Designing an antibody Fv against structural protein P5

Target, structural protein P5: MSIEKLPRGLRNNNPGNIRNNDNVNWLGEVDATNKKDFTFEEFKDRASGYRALLKLLRNYHKLHGCRTIADYIRRWAPEHENNTSGYIIRVSREMQVPTTFVPDPDEKSIMCAMAAAISLVENGVPAIMSEVEAGWDAL

Starting antibody Fv, numbered sequentially along each chain: VH: EVTLKESGPALVKPTQTLTLTCTFSGFSFSTIGTAVGWIRQPPGKALEWLANIHSYDLKLYNPSLKNRLTISKDTSKNQVVLTMTNMDPVDTATYYCARIVLLHFEVWGQGTMVTVSS VL: DIQMTQSPSSLSASVGDRVTITCLASEDLSGDLAWYQQKPGKAPKLLIYAASSLQSGVPSRFSGSGSGTDYTLTISSLQPEDFATYYCQQNFQYPITFGGGTKVEIK

Here is the predicted structure of the unmutated complex.
Amino acid sequence: MSIEKLPRGLRNNNPGNIRNNDNVNWLGEVDATNKKDFTFEEFKDRASGYRALLKLLRNYHKLHGCRTIADYIRRWAPEHENNTSGYIIRVSREMQVPTTFVPDPDEKSIMCAMAAAISLVENGVPAIMSEVEAGWDAL
Amino acid sequence: EVTLKESGPALVKPTQTLTLTCTFSGFSFSTIGTAVGWIRQPPGKALEWLANIHSYDLKLYNPSLKNRLTISKDTSKNQVVLTMTNMDPVDTATYYCARIVLLHFEVWGQGTMVTVSS
Amino acid sequence: DIQMTQSPSSLSASVGDRVTITCLASEDLSGDLAWYQQKPGKAPKLLIYAASSLQSGVPSRFSGSGSGTDYTLTISSLQPEDFATYYCQQNFQYPITFGGGTKVEIK
Repeated sequence: MSIEKLPRGLRNNNPGNIRNNDNVNWLGEVDATNKKDFTFEEFKDRASGYRALLKLLRNYHKLHGCRTIADYIRRWAPEHENNTSGYIIRVSREMQVPTTFVPDPDEKSIMCAMAAAISLVENGVPAIMSEVEAGWDAL
Repeated sequence: EVTLKESGPALVKPTQTLTLTCTFSGFSFSTIGTAVGWIRQPPGKALEWLANIHSYDLKLYNPSLKNRLTISKDTSKNQVVLTMTNMDPVDTATYYCARIVLLHFEVWGQGTMVTVSS
Repeated sequence: DIQMTQSPSSLSASVGDRVTITCLASEDLSGDLAWYQQKPGKAPKLLIYAASSLQSGVPSRFSGSGSGTDYTLTISSLQPEDFATYYCQQNFQYPITFGGGTKVEIK
């Protein structure tokens, strides 16, 4: 598939569709003079984009007390901007764990599975797990 | 068509370790959303969940049996293996493996009866 | 752990009867409940998932309803092949737990 046919998030190497924020400097972010997307972040490679997604999930636990799958997704996709209940169900189903499941935030496999589920919901295309895992390894 | 089949010994002596293999077809552990579980049923009694394993290697065990159970997978062979240590006559049951979809057991194997006696 | 209580434990009914089986959970399941049918000597078969969604290939005389802690399986017109034991199962949280079963006998 050519890059022009990929979903926006994947074209930007931003599988989480993280919005631009001038107060945050992401590792692997495309230089400001080379950015083409004024709404969403752009990363140099896919691993940098997954790293940013995984970093946000880690911060959700560490800084905001998210414990369950549902907690993480409520913060990731708030009700005022999303069908949050539908999103929670899709992530839970993709991971094959209940919405009340409490992932170990230090466990690579489960956190990468959650990032992959979010990537699928955001982009409509299954994540390549080696790319997700490369993002984890860069944390 | 999704199928699963349990294999293992029909008779086990008390204190021995039971090893059961679930061989399946029609789906693969190569996708993130794949999971398989084990359930048992003593003769004439209710179903009891034992363990689940996911494609990303998350393993979940019934806490009442946690110290006795180990679950693993062989993705290339489409197999899941359950071991249960220190078998006792109360563990006599039919053991099933099942494919998990949307957090429920969509397709079950035929089951294998395991009798624990001296 | 979430305890699942089924009632009745057994019942007898005639072909054509409407049969209702209930499942009570010790905690709110938010609809994360499945129903299984098991015939003697066979593996369980999924009937209903997500409280009310009918599994593919299951006859429309089977239906599920309920919310919170109270769930019901209904067979609208009992058929001879419906002689079986029925189990509910919650998938709201680990550990996964089943009800004790309801044995349906045909008069």

All structures and outcomes here are computed rather than measured, with each shift in binding reflecting how a structure prediction model rates that candidate's interface.

1. Heavy-chain Leu60, in CDR-H2, rests against target Phe101. What happens on changing leucine 60 to asparagine? Result: The change is expected to reduce affinity, so the starting design remains the incumbent. The candidate has no reliable modelled pose from which to read new contacts. A polar amide is probably a poorer partner than leucine for the aromatic ring.

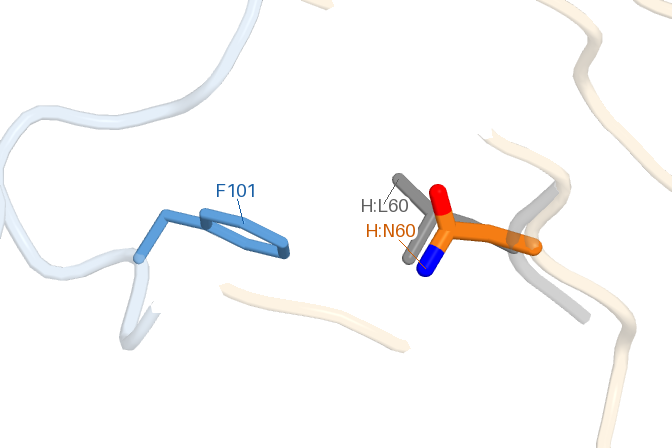
Heavy-chain leucine 60 to asparagine beside target Phe101, with the old side chain in gray, the new one in orange and the target in blue. These views use one predicted model apiece and draw its polar contacts as dashes; the text goes by what most predictions agree on, which may be fewer bonds.

2. Heavy-chain Tyr56, in CDR-H2, hydrogen-bonds to the backbone of target Met95 and lies against target Met95, Ile110 and Ala113. How does changing tyrosine 56 to asparagine fare? Result: It is expected to reduce affinity greatly, and the incumbent stays. The antibody cannot be placed with confidence. Asparagine can form hydrogen bonds, but is likely too short and polar to cover this hydrophobic patch on the target's helices.

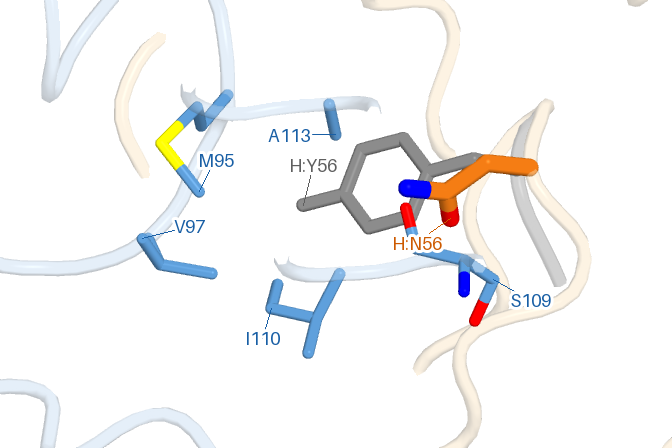
Heavy-chain tyrosine 56 to asparagine, laid onto the incumbent's pose, with target Met95, Ile110 and Ala113.

3. Heavy-chain Tyr56 covers that same patch, while heavy-chain Val101, in CDR-H3, only grazes target Gln96. What follows from changing tyrosine 56 to isoleucine together with valine 101 to tyrosine? Result: The pair is set aside, as it is expected to reduce affinity sharply. The modelled pose is uncertain. Isoleucine lacks tyrosine's reach and hydroxyl, and a large ring at position 101 might crowd the interface, but the two effects cannot be separated.

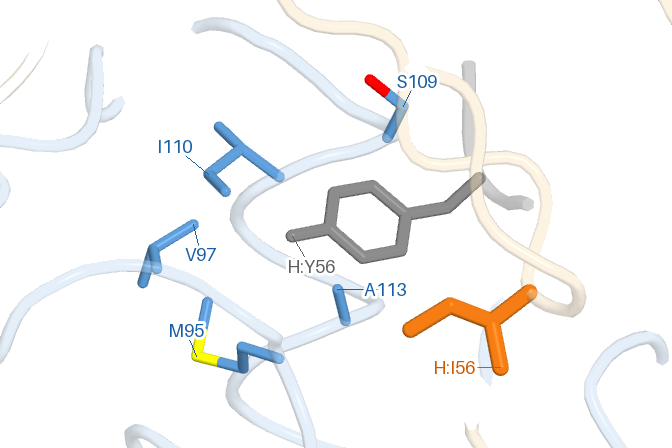
Heavy-chain tyrosine 56 to isoleucine, with target Met95, Ile110 and Ala113.

4. Light-chain Asn91, in CDR-L3, makes marginal contact with target Pro98. What does changing asparagine 91 to serine do? Result: This candidate is expected to enhance affinity and becomes the incumbent. Ser91 has no consistent contact with the target. Elsewhere, the backbone of heavy-chain Gly33 loses its hydrogen bond to target Gln96, and light-chain Phe92 loses both its backbone hydrogen bond and its packing with target Thr100. The contacts do not explain the gain.

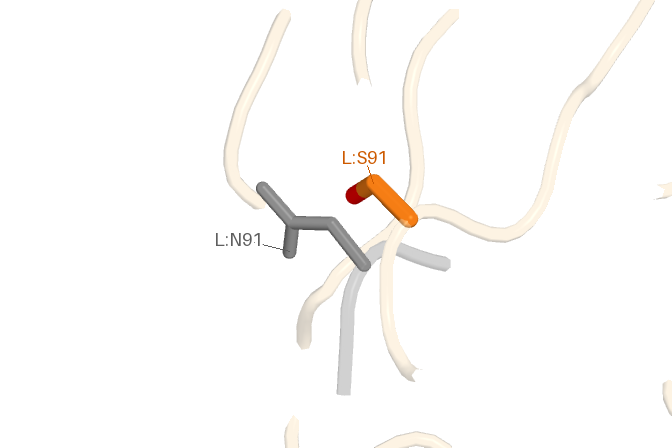
Light-chain asparagine 91 to serine, with no target residue near enough to draw.

5. Heavy-chain Leu103, in CDR-H3, sits against Val97 and Pro98 in a target loop. What is the effect of changing leucine 103 to histidine? Result: Histidine is expected to reduce affinity by a large margin and is not kept. No dependable pose emerges. The valine and proline present a nonpolar surface, which plausibly suits an aliphatic side chain better than a polar ring.

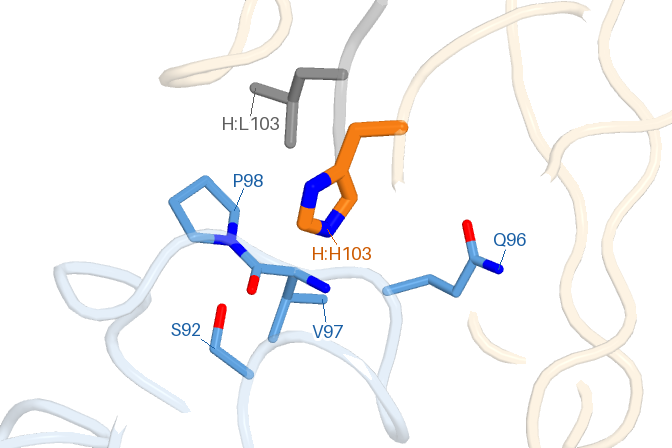
Heavy-chain leucine 103 to histidine, with target Ser92, Gln96, Val97 and Pro98.

6. Heavy-chain Gly33, in CDR-H1, just brushes target Glu94 and Gln96. How does changing glycine 33 to serine compare with the incumbent? Result: Serine is expected to enhance affinity, and it is carried forward alongside light-chain Ser91. The new residue packs against target Glu94. A small polar side chain may fill space that glycine leaves empty while remaining compatible with the neighbouring acid.

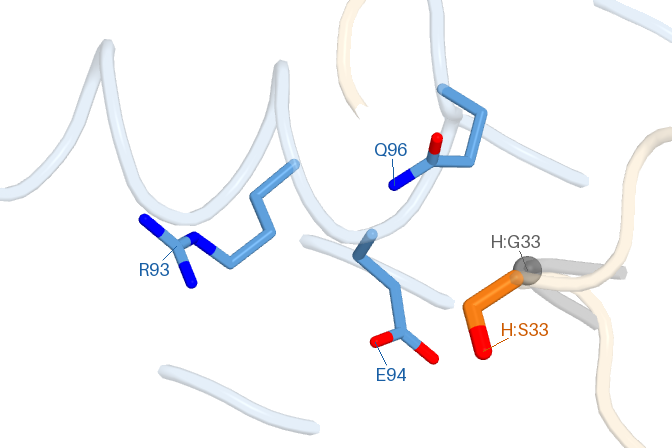
Heavy-chain glycine 33 to serine, with target Arg93, Glu94 and Gln96.

7. Heavy-chain Ile32, in CDR-H1, contacts target Glu94, Ala113 and Met129. Heavy-chain Leu102, in CDR-H3, leans on target Arg93 and hydrogen-bonds through its backbone to target Gln96. What comes of changing isoleucine 32 to leucine and leucine 102 to asparagine? Result: Together the changes are expected to enhance affinity, and both join the incumbent. Each new residue keeps its predecessor's contacts. Target Gln96 also gains hydrogen bonds with the backbones of heavy-chain Ser33 and Leu103, plus packing from heavy-chain Ala35. The two loops may settle more closely around this glutamine, though neither change can take the credit alone.

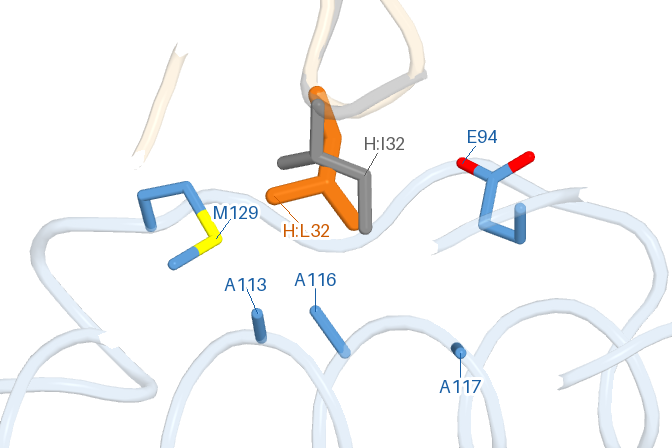
Heavy-chain isoleucine 32 to leucine, with target Glu94, Ala113, Ala116, Ala117 and Met129.

8. In the incumbent, light-chain Phe92 of CDR-L3 once again touches target Thr100 and forms a backbone hydrogen bond to it. What happens on changing phenylalanine 92 to tyrosine? Result: Predicted affinity is about the same, and the incumbent keeps phenylalanine. Tyr92 makes the same contacts. Because the hydrogen bond uses the antibody's backbone and the ring is preserved, the added hydroxyl probably has little to contribute.

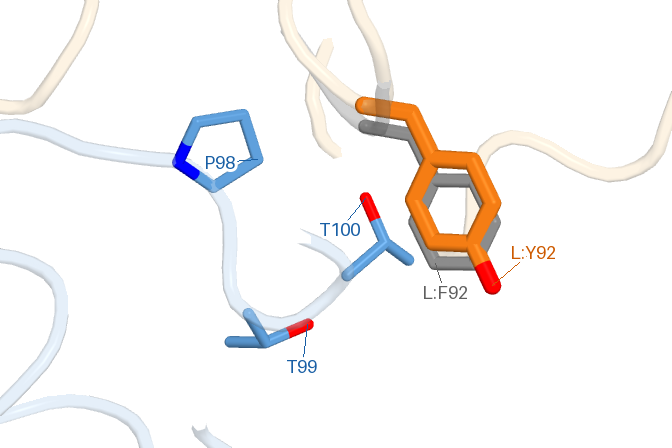
Light-chain phenylalanine 92 to tyrosine, with target Pro98, Thr99 and Thr100.

9. Light-chain Asp32, in CDR-L1, has no persistent contact with the target. What does changing aspartate 32 to glutamate do? Result: The change is expected to leave affinity essentially unaltered, so aspartate stays. Glu32 also finds no regular partner. It carries the same charge, and its extra length apparently brings nothing useful within reach.

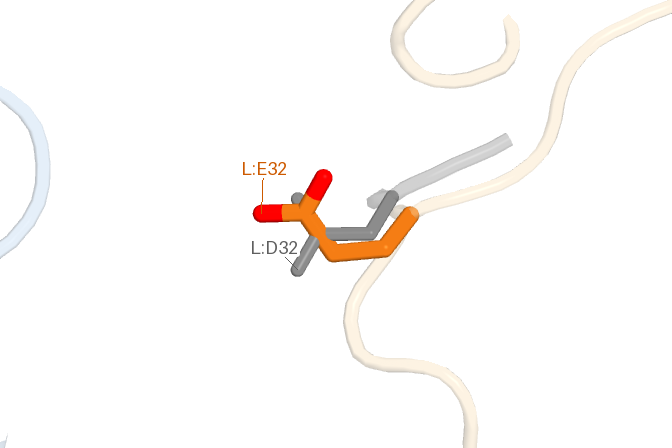
Light-chain aspartate 32 to glutamate, with no target residue close enough to show.

10. Heavy-chain Tyr56 retains its contacts with target Met95, Ile110 and Ala113, and now has a backbone hydrogen bond to target Ser109. Heavy-chain Leu103 lies against target Gln96 and Val97, its backbone hydrogen-bonded to the glutamine. How does a candidate changing tyrosine 56 to asparagine and leucine 103 to aspartate fare? Result: It is expected to reduce affinity severely, and neither change is adopted. The pose is too uncertain to assign contacts. Asn56 alone is already very costly in candidate 2, so the aspartate's share is unknown, although a charge beside a nonpolar surface is unlikely to help.

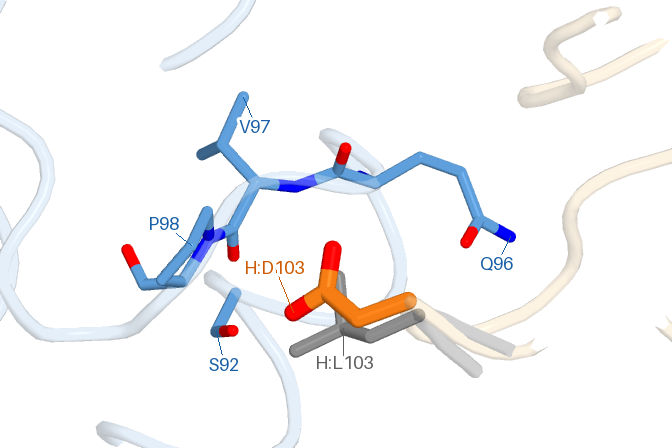
Heavy-chain leucine 103 to aspartate, laid onto the incumbent's pose, with target Ser92, Gln96, Val97 and Pro98.

11. Heavy-chain Ser33 touches target Glu94, heavy-chain Asn102 touches target Arg93, and both hydrogen-bond through their backbones to target Gln96. What follows from changing serine 33 to glutamate and asparagine 102 to tyrosine? Result: The incumbent holds, because this pair is expected to reduce affinity. Both positions keep their contacts, but Glu33 brings a negative charge close to target Glu94. Heavy-chain Leu32 also trades target Met129 for Ala116 and Ala117. Repulsion between the glutamates is a likely cause, though the bulkier Tyr102 may contribute.

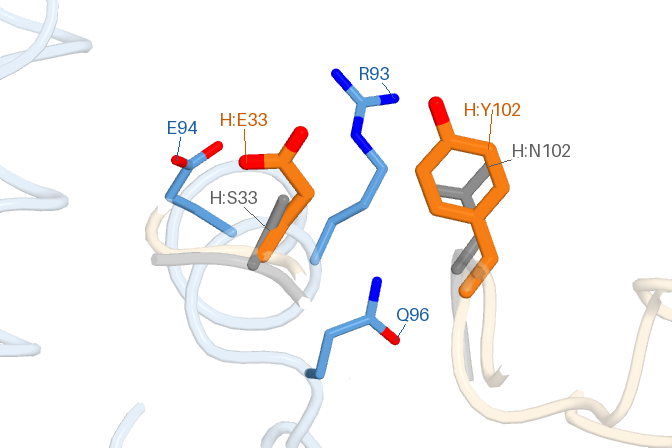
Heavy-chain serine 33 to glutamate and asparagine 102 to tyrosine, with target Arg93, Glu94 and Gln96.

12. Light-chain Ile96, in CDR-L3, makes no lasting contact with the target. What is the effect of changing isoleucine 96 to tryptophan? Result: Tryptophan is expected to enhance affinity, making this candidate the incumbent. Trp96 lightly touches target Pro98, while heavy-chain Leu32 loses contact with target Met129. So faint a new contact hardly explains the gain. The large ring might instead support the neighbouring antibody loops.

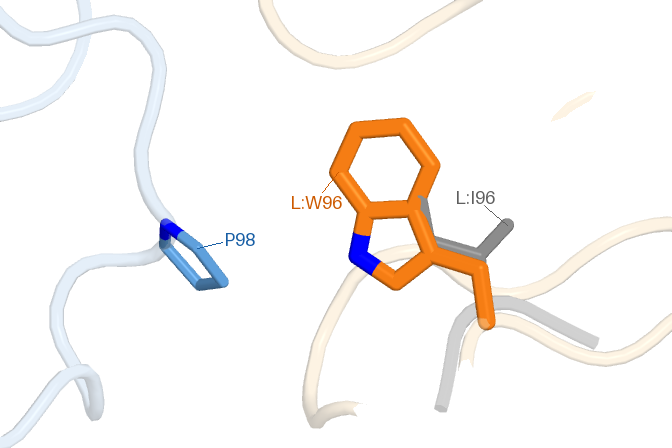
Light-chain isoleucine 96 to tryptophan, with target Pro98.

13. Light-chain Phe92 still rests on target Thr100 and keeps its backbone hydrogen bond there. With light-chain Trp96 now in the same loop, what does changing phenylalanine 92 to tyrosine do? Result: Again no appreciable shift in affinity is expected, and the incumbent stands. Tyr92 preserves both contacts, suggesting that either aromatic ring serves in either background.

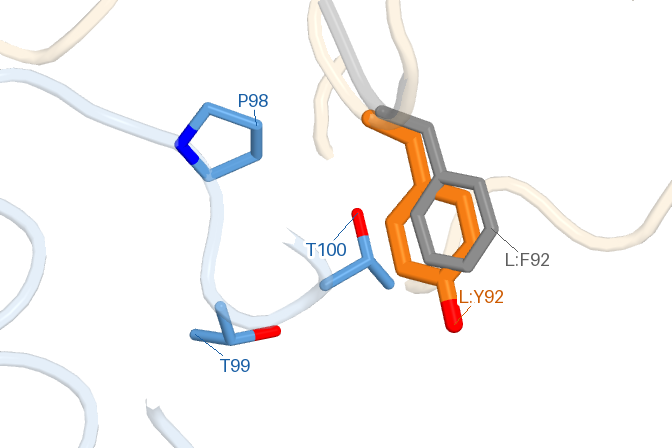
Light-chain phenylalanine 92 to tyrosine, beside target Pro98, Thr99 and Thr100.

14. Heavy-chain Phe29, in CDR-H1, has no regular target contact. Heavy-chain Tyr56 covers target Met95, Ile110 and Ala113, with hydrogen bonds from its hydroxyl to the Met95 backbone and from its own backbone to target Ser109. What comes of changing phenylalanine 29 to leucine and tyrosine 56 to phenylalanine? Result: The combination is expected to reduce affinity and is dropped. Phe56 keeps the packing and the Ser109 bond but loses the bond to Met95, and Leu29 still has no steady target partner. Heavy-chain Ser33 gains a backbone-to-backbone hydrogen bond with target Glu94, while heavy-chain Ala35 loses contact with target Gln96. The missing hydroxyl is a plausible cause, but Leu29 could also alter the shape of CDR-H1.

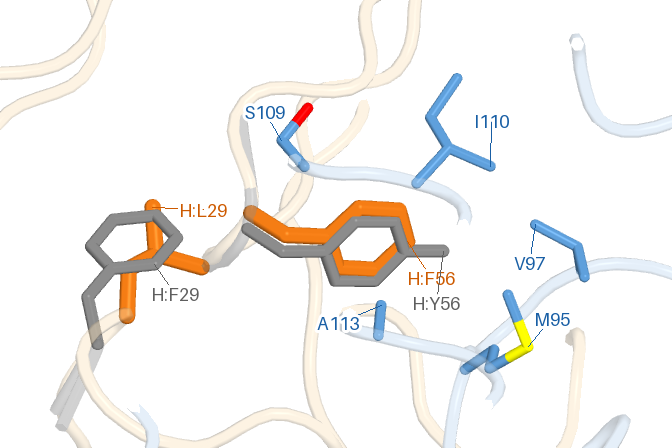
Heavy-chain tyrosine 56 to phenylalanine and phenylalanine 29 to leucine, with target Met95, Ser109, Ile110 and Ala113.

The best design overall is candidate 12: VH: EVTLKESGPALVKPTQTLTLTCTFSGFSFSTLSTAVGWIRQPPGKALEWLANIHSYDLKLYNPSLKNRLTISKDTSKNQVVLTMTNMDPVDTATYYCARIVNLHFEVWGQGTMVTVSS VL: DIQMTQSPSSLSASVGDRVTITCLASEDLSGDLAWYQQKPGKAPKLLIYAASSLQSGVPSRFSGSGSGTDYTLTISSLQPEDFATYYCQQSFQYPWTFGGGTKVEIK

It carries heavy-chain Leu32, Ser33 and Asn102 with light-chain Ser91 and Trp96. Together these changes are expected to enhance affinity greatly over the starting design, and the interface is predicted with confidence.

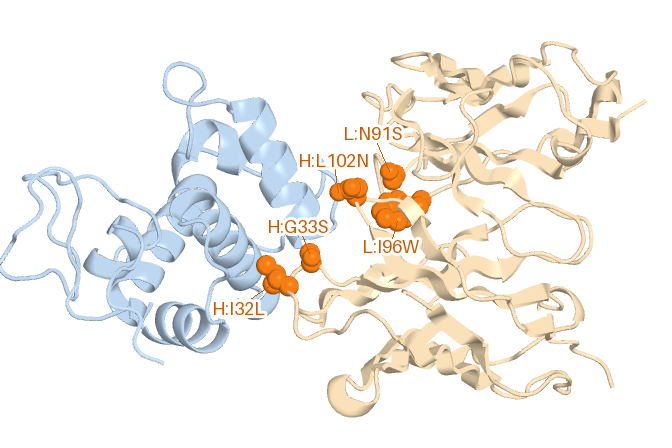
The whole final complex, with the target in pale blue, the antibody in pale orange and the side chains that differ from the start as orange spheres.

The predictions favor a binder that surrounds target Gln96 with hydrogen bonds and covers the nonpolar surfaces on either side. Heavy-chain Ser33, Asn102 and Leu103 bond to this glutamine through their backbones, heavy-chain His54 bonds to the glutamine's own backbone, and heavy-chain Ala35 packs beside it. With so much backbone involved, loop shape probably matters along with side-chain chemistry.

Among heavy-chain side chains, the predictions favor tyrosine at 56, whose ring covers target Met95, Ile110 and Ala113 while its hydroxyl reaches the target backbone. They also favor leucine at 103 against target Val97 and Pro98, and a small, uncharged serine at 33 beside target Glu94. Heavy-chain Leu32, against target Glu94 and Ala113, and Asn102, against target Arg93, are supported only as a pair. Heavy-chain Leu58 and light-chain Tyr94 cover target Phe101, though neither is varied. Leucine is preferred to asparagine at heavy-chain 60 in the starting design.

In the light chain, the predictions accept either phenylalanine or tyrosine at 92 against target Thr100, and they favor Ser91 and Trp96 despite little direct contact. Light-chain Asp32 forms a salt bridge with target Arg93 in the final model, so an acid there seems worth keeping. The changes to avoid, by these predictions, are polar replacements for heavy-chain Tyr56, Leu60 or Leu103 and, on the less certain evidence of paired changes, removing the Tyr56 hydroxyl or placing a negative charge next to target Glu94.